# Substitutions in a minibinder against a DNA ligase D phosphoesterase domain

Target, a DNA ligase D 3'-phosphoesterase domain-containing protein: MGKTKNTSDDAPARATSKRNSSRFLVQEHHARRLHWDFRLELDGVLKSWAVPKGPPIEPGVKRLAVQVEDHPLSYFGFEGTIPEGGYGAGTVTVWDMGTFVLEVREARKFHLILRGKKLKGDYRLVNFKDRNWLIYKVG

Starting minibinder, 71 residues: MSFHSDFTRQERIEILQALLDIAKEDGIDEKFEKELKALLEYHENSDDDEAYDKVANQIIDIFIKFQAAQQ

The two are predicted to dock like this:
């Protein structure tokens, strides 16, 4: 009985299995109304919320986040000016980016650990009605 | 699907308080602010689940209507 340790590679799976630590993005969008777009890499897309006052950096403040259409993953990190007349017209800059760990995912609740330059730590994203969510840091 | 069934009592209180705080920061008319505060106080002191859901929905509806008027 010569059972050797199975070192069958997980290299391809390891390269594709880094999804337990996925990326997040926040863009500052200078449109007719200044807002921030908060995006999570989930389900092969950028799940997206428009946050009129931006995600809070500090605990104690809960902010409205209005869910908007998913964006393709290739949009990650986009900066530029979108011409008037097009959807999302205005100037877009990256305000924060990093990785996140999804600790809890339920239909109306996400518990996130954010690892960005501005947004760091324990965050909640909760849906209270239709496309209306709250985003906040847990203290 | 119900706000009541999807969140604990403490979570519901915190969410509804946040809606009031956001509305105040965004300049909701004092009359509606007083209405929101009264509904939230009733909600926090109620043990009747049916009344609880109705009041929570009223608070949310006032907030959503206020947000739509900001457009």
């Amino acid at each position: 009985m010569g059972k050797t340790k199975n070192t069958s590679d997980d290299a391809p799976a390891r390269a594709t299995s880094k999804r337990n630590s996925s990326r997040f993005l926040v863009q500052e969008h200078h449109a007719r109304r200044l807002h921030w777009d908060f995006r999570l890499e989930l389900d092969g897309v950028l799940k997206s919320w428009a946050v009129p006052k931006g995600p809070p950096i500090e605990p104690g403040v809960k902010r409205l986040a209005v869910q908007v259409e998913d964006h393709p993953l290739s949009y990650f990190g986009f900066e530029g000016t979108i011409p008037e007349g097009g959807y999302g017209a205005g100037t877009v800059t990256v305000w924060d980016m990093g990785t996140f760990v999804l600790e809890v995912r339920e239909a109306r609740k996400f518990h996130l650990i954010l690892r960005g330059k501005k947004l760091k730590g324990d965050y909640r994203l909760v849906n209270f009605k239709d496309r209306n969510w709250l985003i906040y840091k847990v203290g | 699907m119900s706000f009541h069934s999807d969140f604990t009592r403490q979570e519901r209180i915190e969410i509804l308080q946040a809606l009031l705080d956001i509305a105040k920061e965004d300049g909701i008319d004092e009359k509606f602010e007083k209405e929101l505060k009264a509904l939230l106080e009733y909600h926090e002191n109620s043990d009747d689940d049916e009344a609880y859901d109705k009041v929570a929905n009223q608070i949310i509806d006032i907030f959503i209507k206020f947000q739509a008027a900001q457009q």

The site is a strand surface carrying target Leu64, Val126, Phe128 and Leu134, surrounded by the basic Arg33, Lys53, Lys62, Arg63, Arg108, Lys109 and Lys129. The binder meets it with its N-terminal loop and helices 1 and 3. All structures, and all gains, losses and ties, are computational estimates rather than measurements.

Each trial modifies the template, the best design so far. Substitutions always refer to the binder.

## Trial 1: Met1Gln/Glu35Lys

Met1 hydrogen-bonds through backbone to target Arg108, while Glu35 in helix 2 has no stable target contact. The pair is predicted to be beneficial and enters the template. Gln1 packs against Arg108, Lys35 stays off the interface, and binder Phe7 loses contact with target Val126. These contacts do not explain the gain.

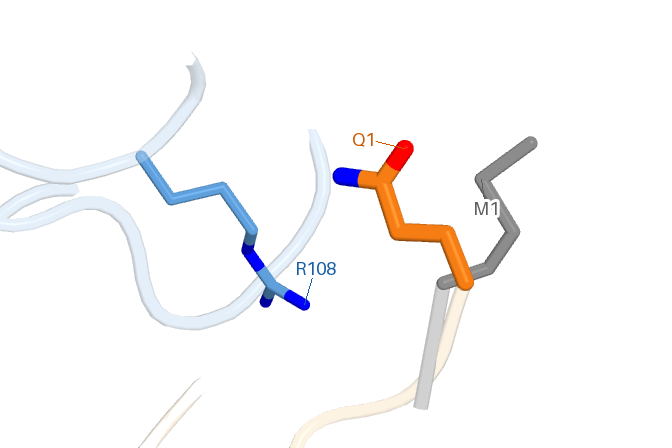
Met1Gln beside target Arg108, with the old side chain gray, the new one orange and target residues blue. The close-ups each come from a single predicted structure, whose polar contacts are dashed; the text follows the consensus of the predictions, so the two can differ.

## Trial 2: Ile22Leu

Ile22 in helix 1 rests against target Arg63. Predicted affinity is lower with leucine, so the template stands. Leu22 only grazes target Lys62, Arg63, Leu64 and Leu134, suggesting that isoleucine's branching fits this spot better.

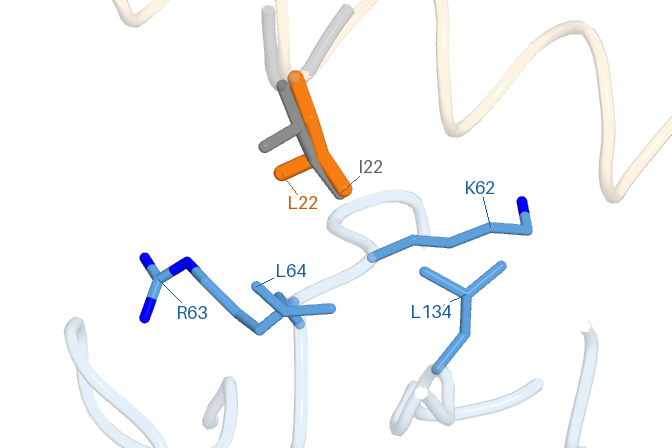
Ile22Leu with target Lys62, Arg63, Leu64 and Leu134.

## Trial 3: Phe3His/Glu25Asp/Phe63His

Phe3 brushes target Arg108 and Phe128, Glu25 forms a salt bridge with target Lys53, and Phe63 lies against Phe128. The combination is predicted to be strongly deleterious and is dropped. Asp25 keeps the bridge, but neither histidine holds a target contact. Lost hydrophobic cover over Phe128 is a plausible cause, though no substitution is isolated.

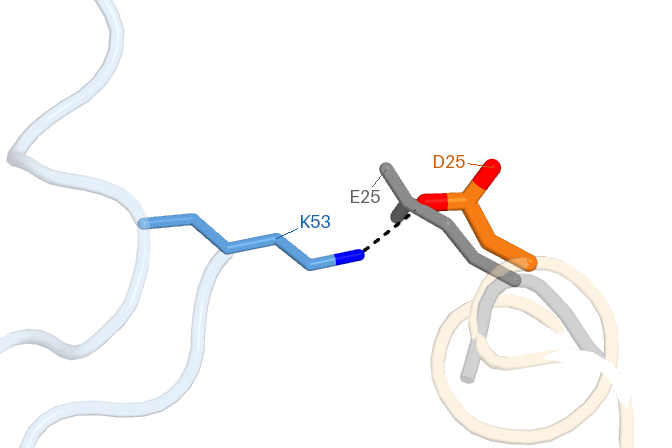
Glu25Asp beside target Lys53.

## Trial 4: Phe7Tyr/Gln70Glu

Phe7 in the N-terminal loop packs against target Arg108 and Lys109, and Gln70 has a backbone hydrogen bond to target Arg33. The variant scores far below the template. Tyr7 keeps Lys109 and hydrogen-bonds to the backbone of target Arg108 and Asn127, while Glu70 hardly reaches Arg33. The new bonds may not repay the cost of burying a hydroxyl, or the weakened Arg33 contact may be responsible.

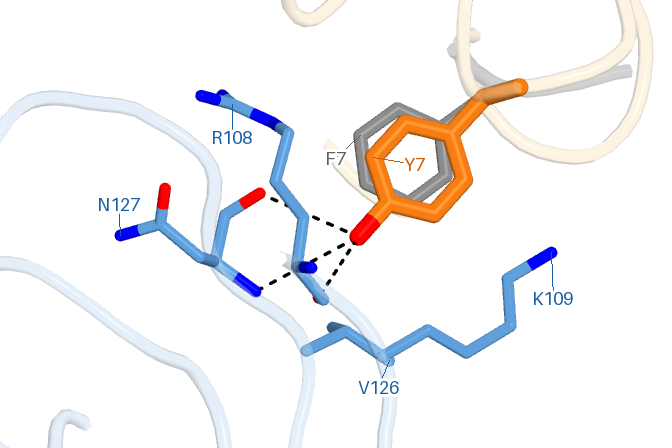
Phe7Tyr with target Arg108, Lys109, Val126 and Asn127.

## Trial 5: Asp6Ala

Asp6 packs and forms a salt bridge with target Arg108, and has a backbone hydrogen bond to target Lys109. Alanine is predicted to stabilize the complex and is carried forward. Only the bridge is lost, while binder Gln1 gains a backbone hydrogen bond to Arg108 and binder Phe7 regains target Val126. A small side chain may let the loop settle closer, outweighing the charge pair.

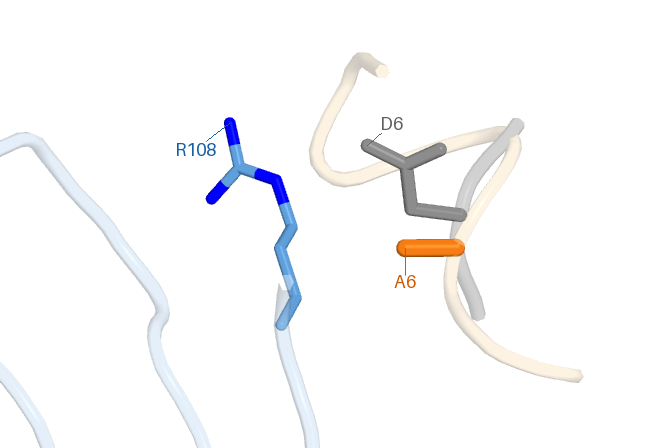
Asp6Ala beside target Arg108.

## Trial 6: Glu14Asn/Ile15Asn

In helix 1, Glu14 grazes target Lys62, and Ile15 sits on target Val126 and Leu134. Predicted affinity is much lower, and the pair is discarded. Asn14 stays marginal, while Asn15 keeps Leu134 and hydrogen-bonds to Lys62 but loses Val126. An amide probably suits this hydrophobic patch poorly, although position 14 may contribute.

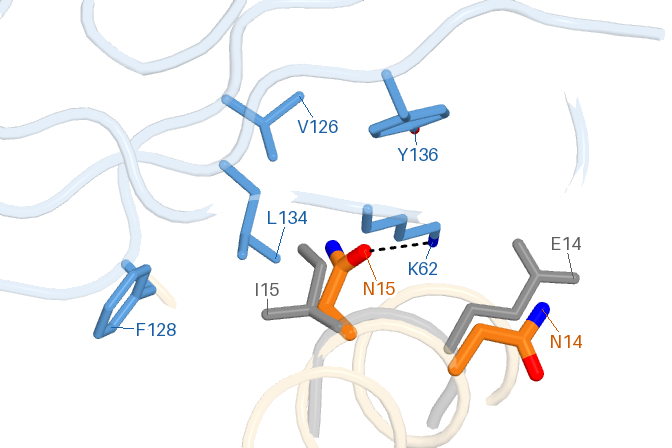
Glu14Asn/Ile15Asn with target Lys62, Val126, Phe128, Leu134 and Tyr136.

## Trial 7: Gln71Ser

The C-terminal Gln71 hydrogen-bonds to target Arg33. Serine is predicted to be neutral, leaving the template unchanged. Ser71 has only a glancing contact with Arg33, so this bond at the chain's end seems to be worth little.

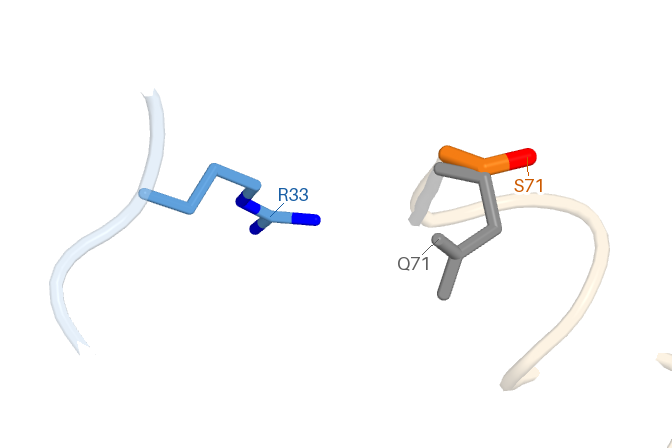
Gln71Ser beside target Arg33.

## Trial 8: Ala6Ser/Asn57Lys

Ala6 lies against target Arg108 with a backbone hydrogen bond to target Lys109; Asn57 in helix 3 has no lasting contact. The variant scores level with the template and is not adopted. Ser6 preserves both interactions, and Lys57 does not engage the target. Position 6 appears to accept another small side chain.

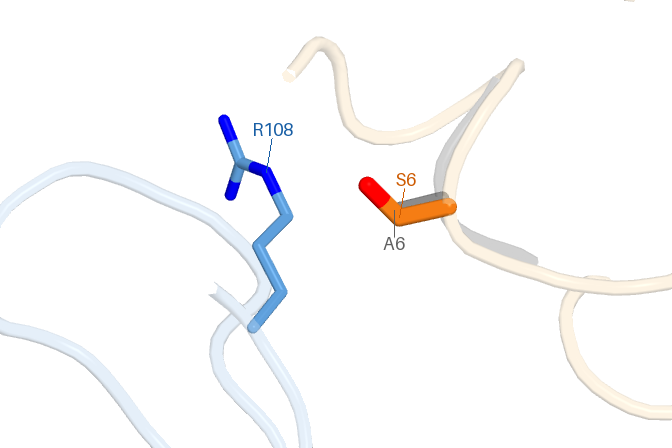
Ala6Ser beside target Arg108.

## Trial 9: Arg9Asn

Arg9 in helix 1 makes no persistent target contact. Predicted affinity is essentially unchanged, and the template stays. Asn9 is likewise off the interface, which probably explains the tolerance.

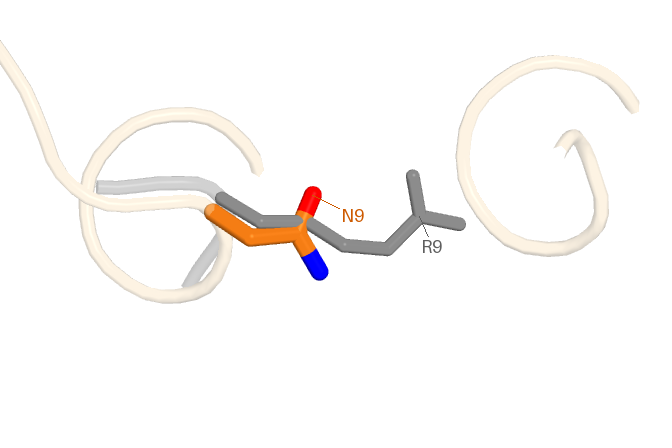
Arg9Asn, with no target residue near enough to draw.

## Trial 10: Glu14Ser/Ile15Lys

Glu14 lightly touches target Lys62, while Ile15 covers target Val126 and Leu134. The pair is predicted to destabilize the complex severely and is set aside. No reliable binding pose emerges, so new contacts cannot be assigned. Placing a positive charge on a hydrophobic patch beside Lys62 is a possible cause.

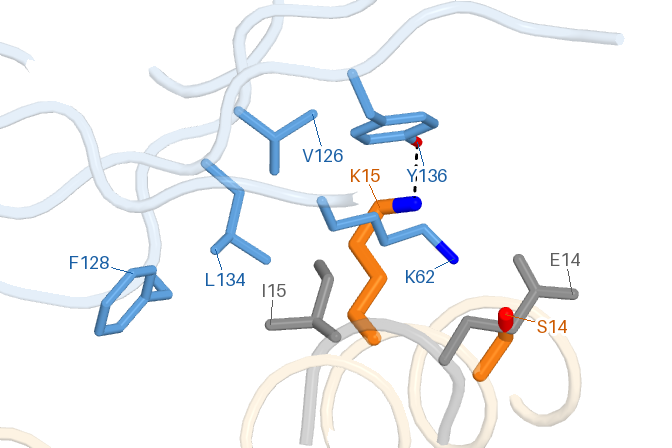
Glu14Ser/Ile15Lys with target Lys62, Val126, Phe128, Leu134 and Tyr136.

## Trial 11: Ser2Thr

Ser2 skims target Arg108. Threonine is predicted to be neutral and is not kept. Thr2 touches Arg108 just as lightly, so its extra methyl group apparently finds nothing to fill.

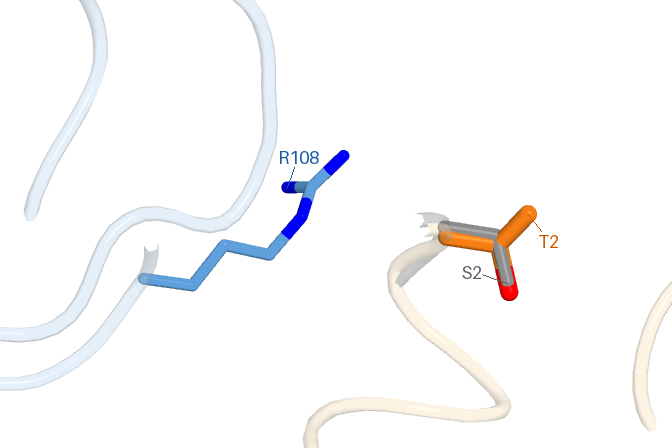
Ser2Thr beside target Arg108.

## Trial 12: Ser2Asp/Ile64Gln

Ser2 borders target Arg108, and Ile64 in helix 3 packs against target Asn132. The variant ties with the template, which is retained. Asp2 remains peripheral. Gln64 leans on target Lys129 and hydrogen-bonds to target Asp130, while binder Gln67 bonds to Asn132. At this polar edge, hydrogen bonds may compensate for the lost isoleucine packing.

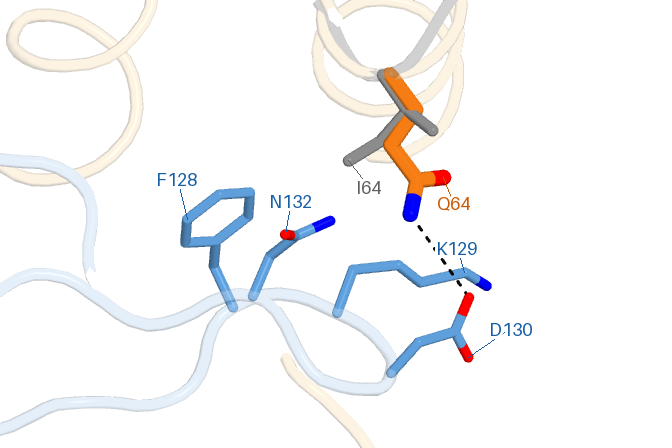
Ile64Gln with target Phe128, Lys129, Asp130 and Asn132.

## Trial 13: Ser2Thr/Glu14Asp

Ser2 and Glu14 make faint contact with target Arg108 and Lys62, respectively. Predicted affinity holds steady, and so does the template. Both new residues remain at the fringe, where conservative changes seem to matter little.

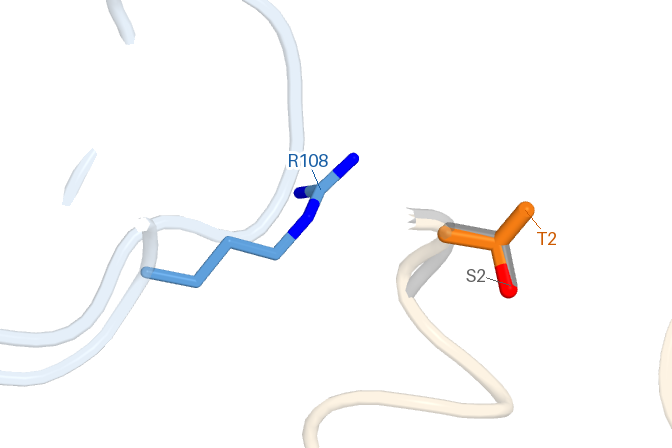
Ser2Thr beside target Arg108.

## Trial 14: Ile64Phe

Ile64 rests on target Asn132. Phenylalanine is predicted to be strongly deleterious and is rejected. Phe64 reaches target Phe128, Lys129 and Asn132, but binder Ile60 loses Phe128 and binder Gln70 loses its bond to target Arg33. Since glutamine was tolerated, the rigid ring's bulk probably displaces helix 3.

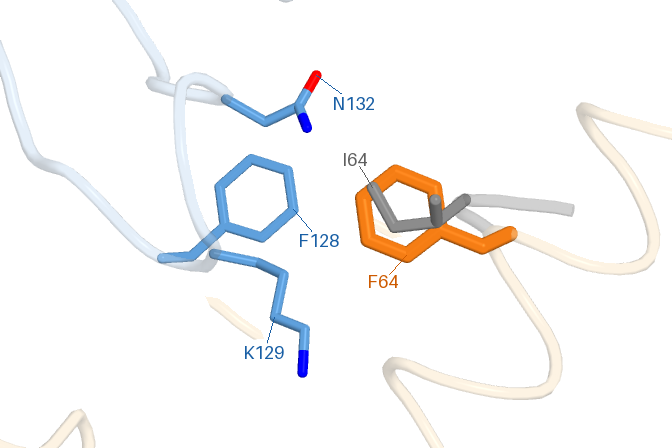
Ile64Phe with target Phe128, Lys129 and Asn132.

## Trial 15: Ser2Ala/Glu14Gln/Leu19Gln

Ser2 and Glu14 graze target Arg108 and Lys62, while Leu19 in helix 1 packs against target Phe128. The combination scores far below the template. Ala2 and Gln14 stay marginal, Gln19 still meets Phe128, and binder Glu25 loses packing with target Lys53. A polar amide against the aromatic ring is the likeliest cost, though it is not tested alone.

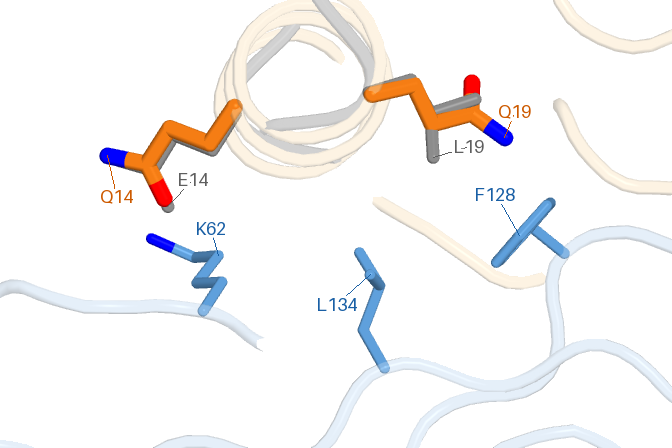
Glu14Gln/Leu19Gln with target Lys62, Phe128 and Leu134.

## Trial 16: Ala18Val/Leu19Ile/Phe63Thr

Ala18 sits against target Lys62, and Leu19 and Phe63 both contact target Phe128. Predicted affinity is far lower, so none is carried forward. The model cannot place this binder with confidence. All the new residues are beta-branched, which could strain the helices or spoil the fit around Phe128.

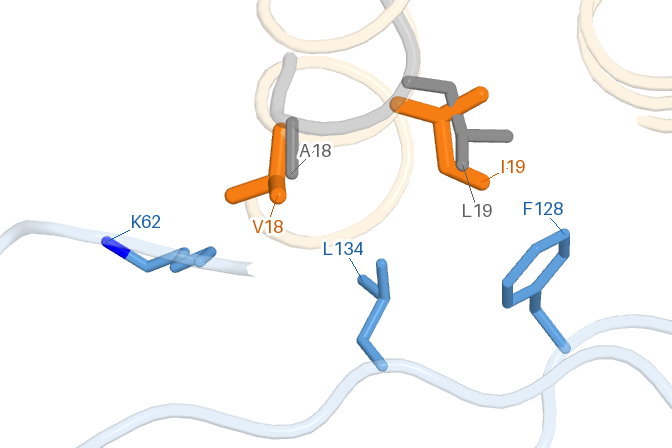
Ala18Val/Leu19Ile with target Lys62, Phe128 and Leu134.

## Trial 17: Ile15Phe/Tyr52Lys/Asp61Asn

Ile15 contacts target Val126 and Leu134, whereas Tyr52 and Asp61 in helix 3 have no stable target contacts. The set is predicted to be beneficial and joins the template. Phe15 keeps both partners and extends to target Lys62 and Tyr136. Lys52 stays off the interface, Asn61 grazes target Lys129, and binder Glu11 loses its salt bridge to target Lys109. Fuller coverage of the hydrophobic patch may explain the gain, but Phe15 is not isolated.

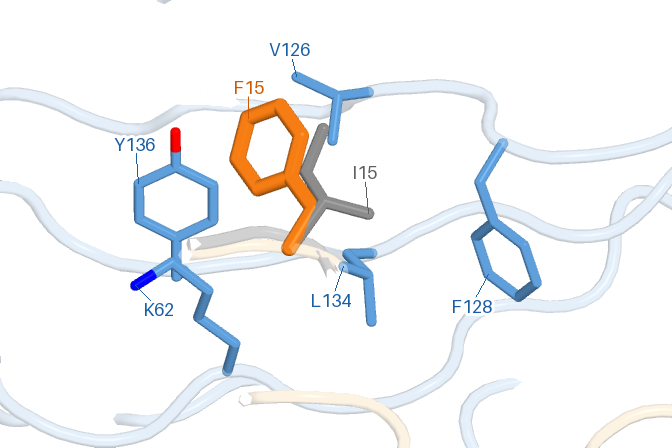
Ile15Phe with target Lys62, Val126, Phe128, Leu134 and Tyr136.

## Trial 18: Phe7Tyr/Phe15Arg

Phe7 packs against target Arg108, Lys109 and Val126, and Phe15 against target Lys62, Val126, Leu134 and Tyr136. The pair is predicted to destabilize the complex greatly, and the template stands. Tyr7 again bonds to the backbone of target Arg108 and Asn127, and gives up Val126. Arg15 keeps Val126 and Leu134 and hydrogen-bonds to Tyr136, but loses Lys62. Both substitutions add polarity to hydrophobic packing, and either could be responsible.

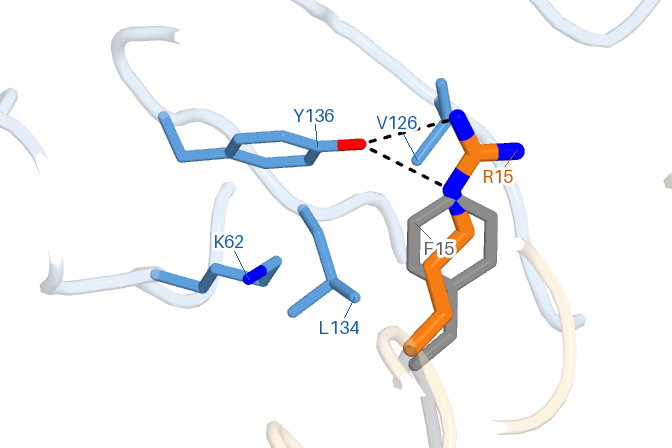
Phe15Arg with target Lys62, Val126, Leu134 and Tyr136.

## The best design

The trial 17 design carries Met1Gln/Asp6Ala/Ile15Phe/Glu35Lys/Tyr52Lys/Asp61Asn. It scores far above the start, with a confidently predicted interface.

Final sequence: QSFHSAFTRQERIEFLQALLDIAKEDGIDEKFEKKLKALLEYHENSDDDEAKDKVANQIINIFIKFQAAQQ

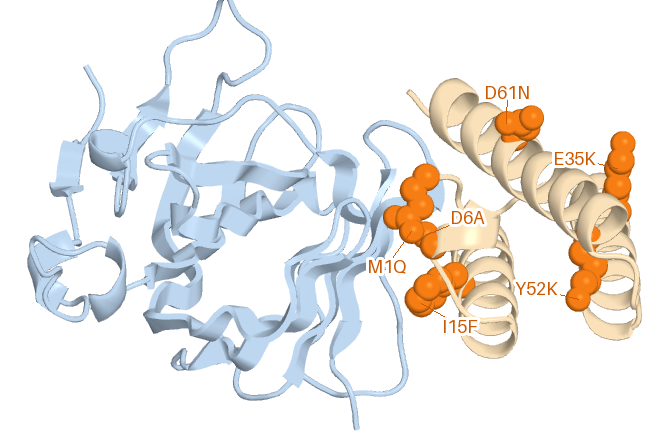
The final complex, with the target pale blue, the binder pale orange and side chains that differ from the start as orange spheres.

## What this target wants

The predictions favor a hydrophobic center. Binder Phe3, Leu19, Ile60 and Phe63 surround target Phe128, while Phe7 and Phe15 cover target Val126, with Phe15 extending to Leu134 and Tyr136. Binder position 22 prefers isoleucine to leucine against target Arg63, and a small residue at position 6 suits target Arg108.

At the rim, binder Glu25 and Asp26 pair with target Lys53, and Gln70 bonds to target Arg33, though their individual value is untested. Binder positions 2, 9 and 71 tolerate the changes tried.

The predictions disfavor a bulky ring at binder position 64 and every combination that adds polarity at position 7, 15, 19 or 63. On this surface, new hydrogen bonds appear to be a poor exchange for well-fitted hydrophobic packing at the center.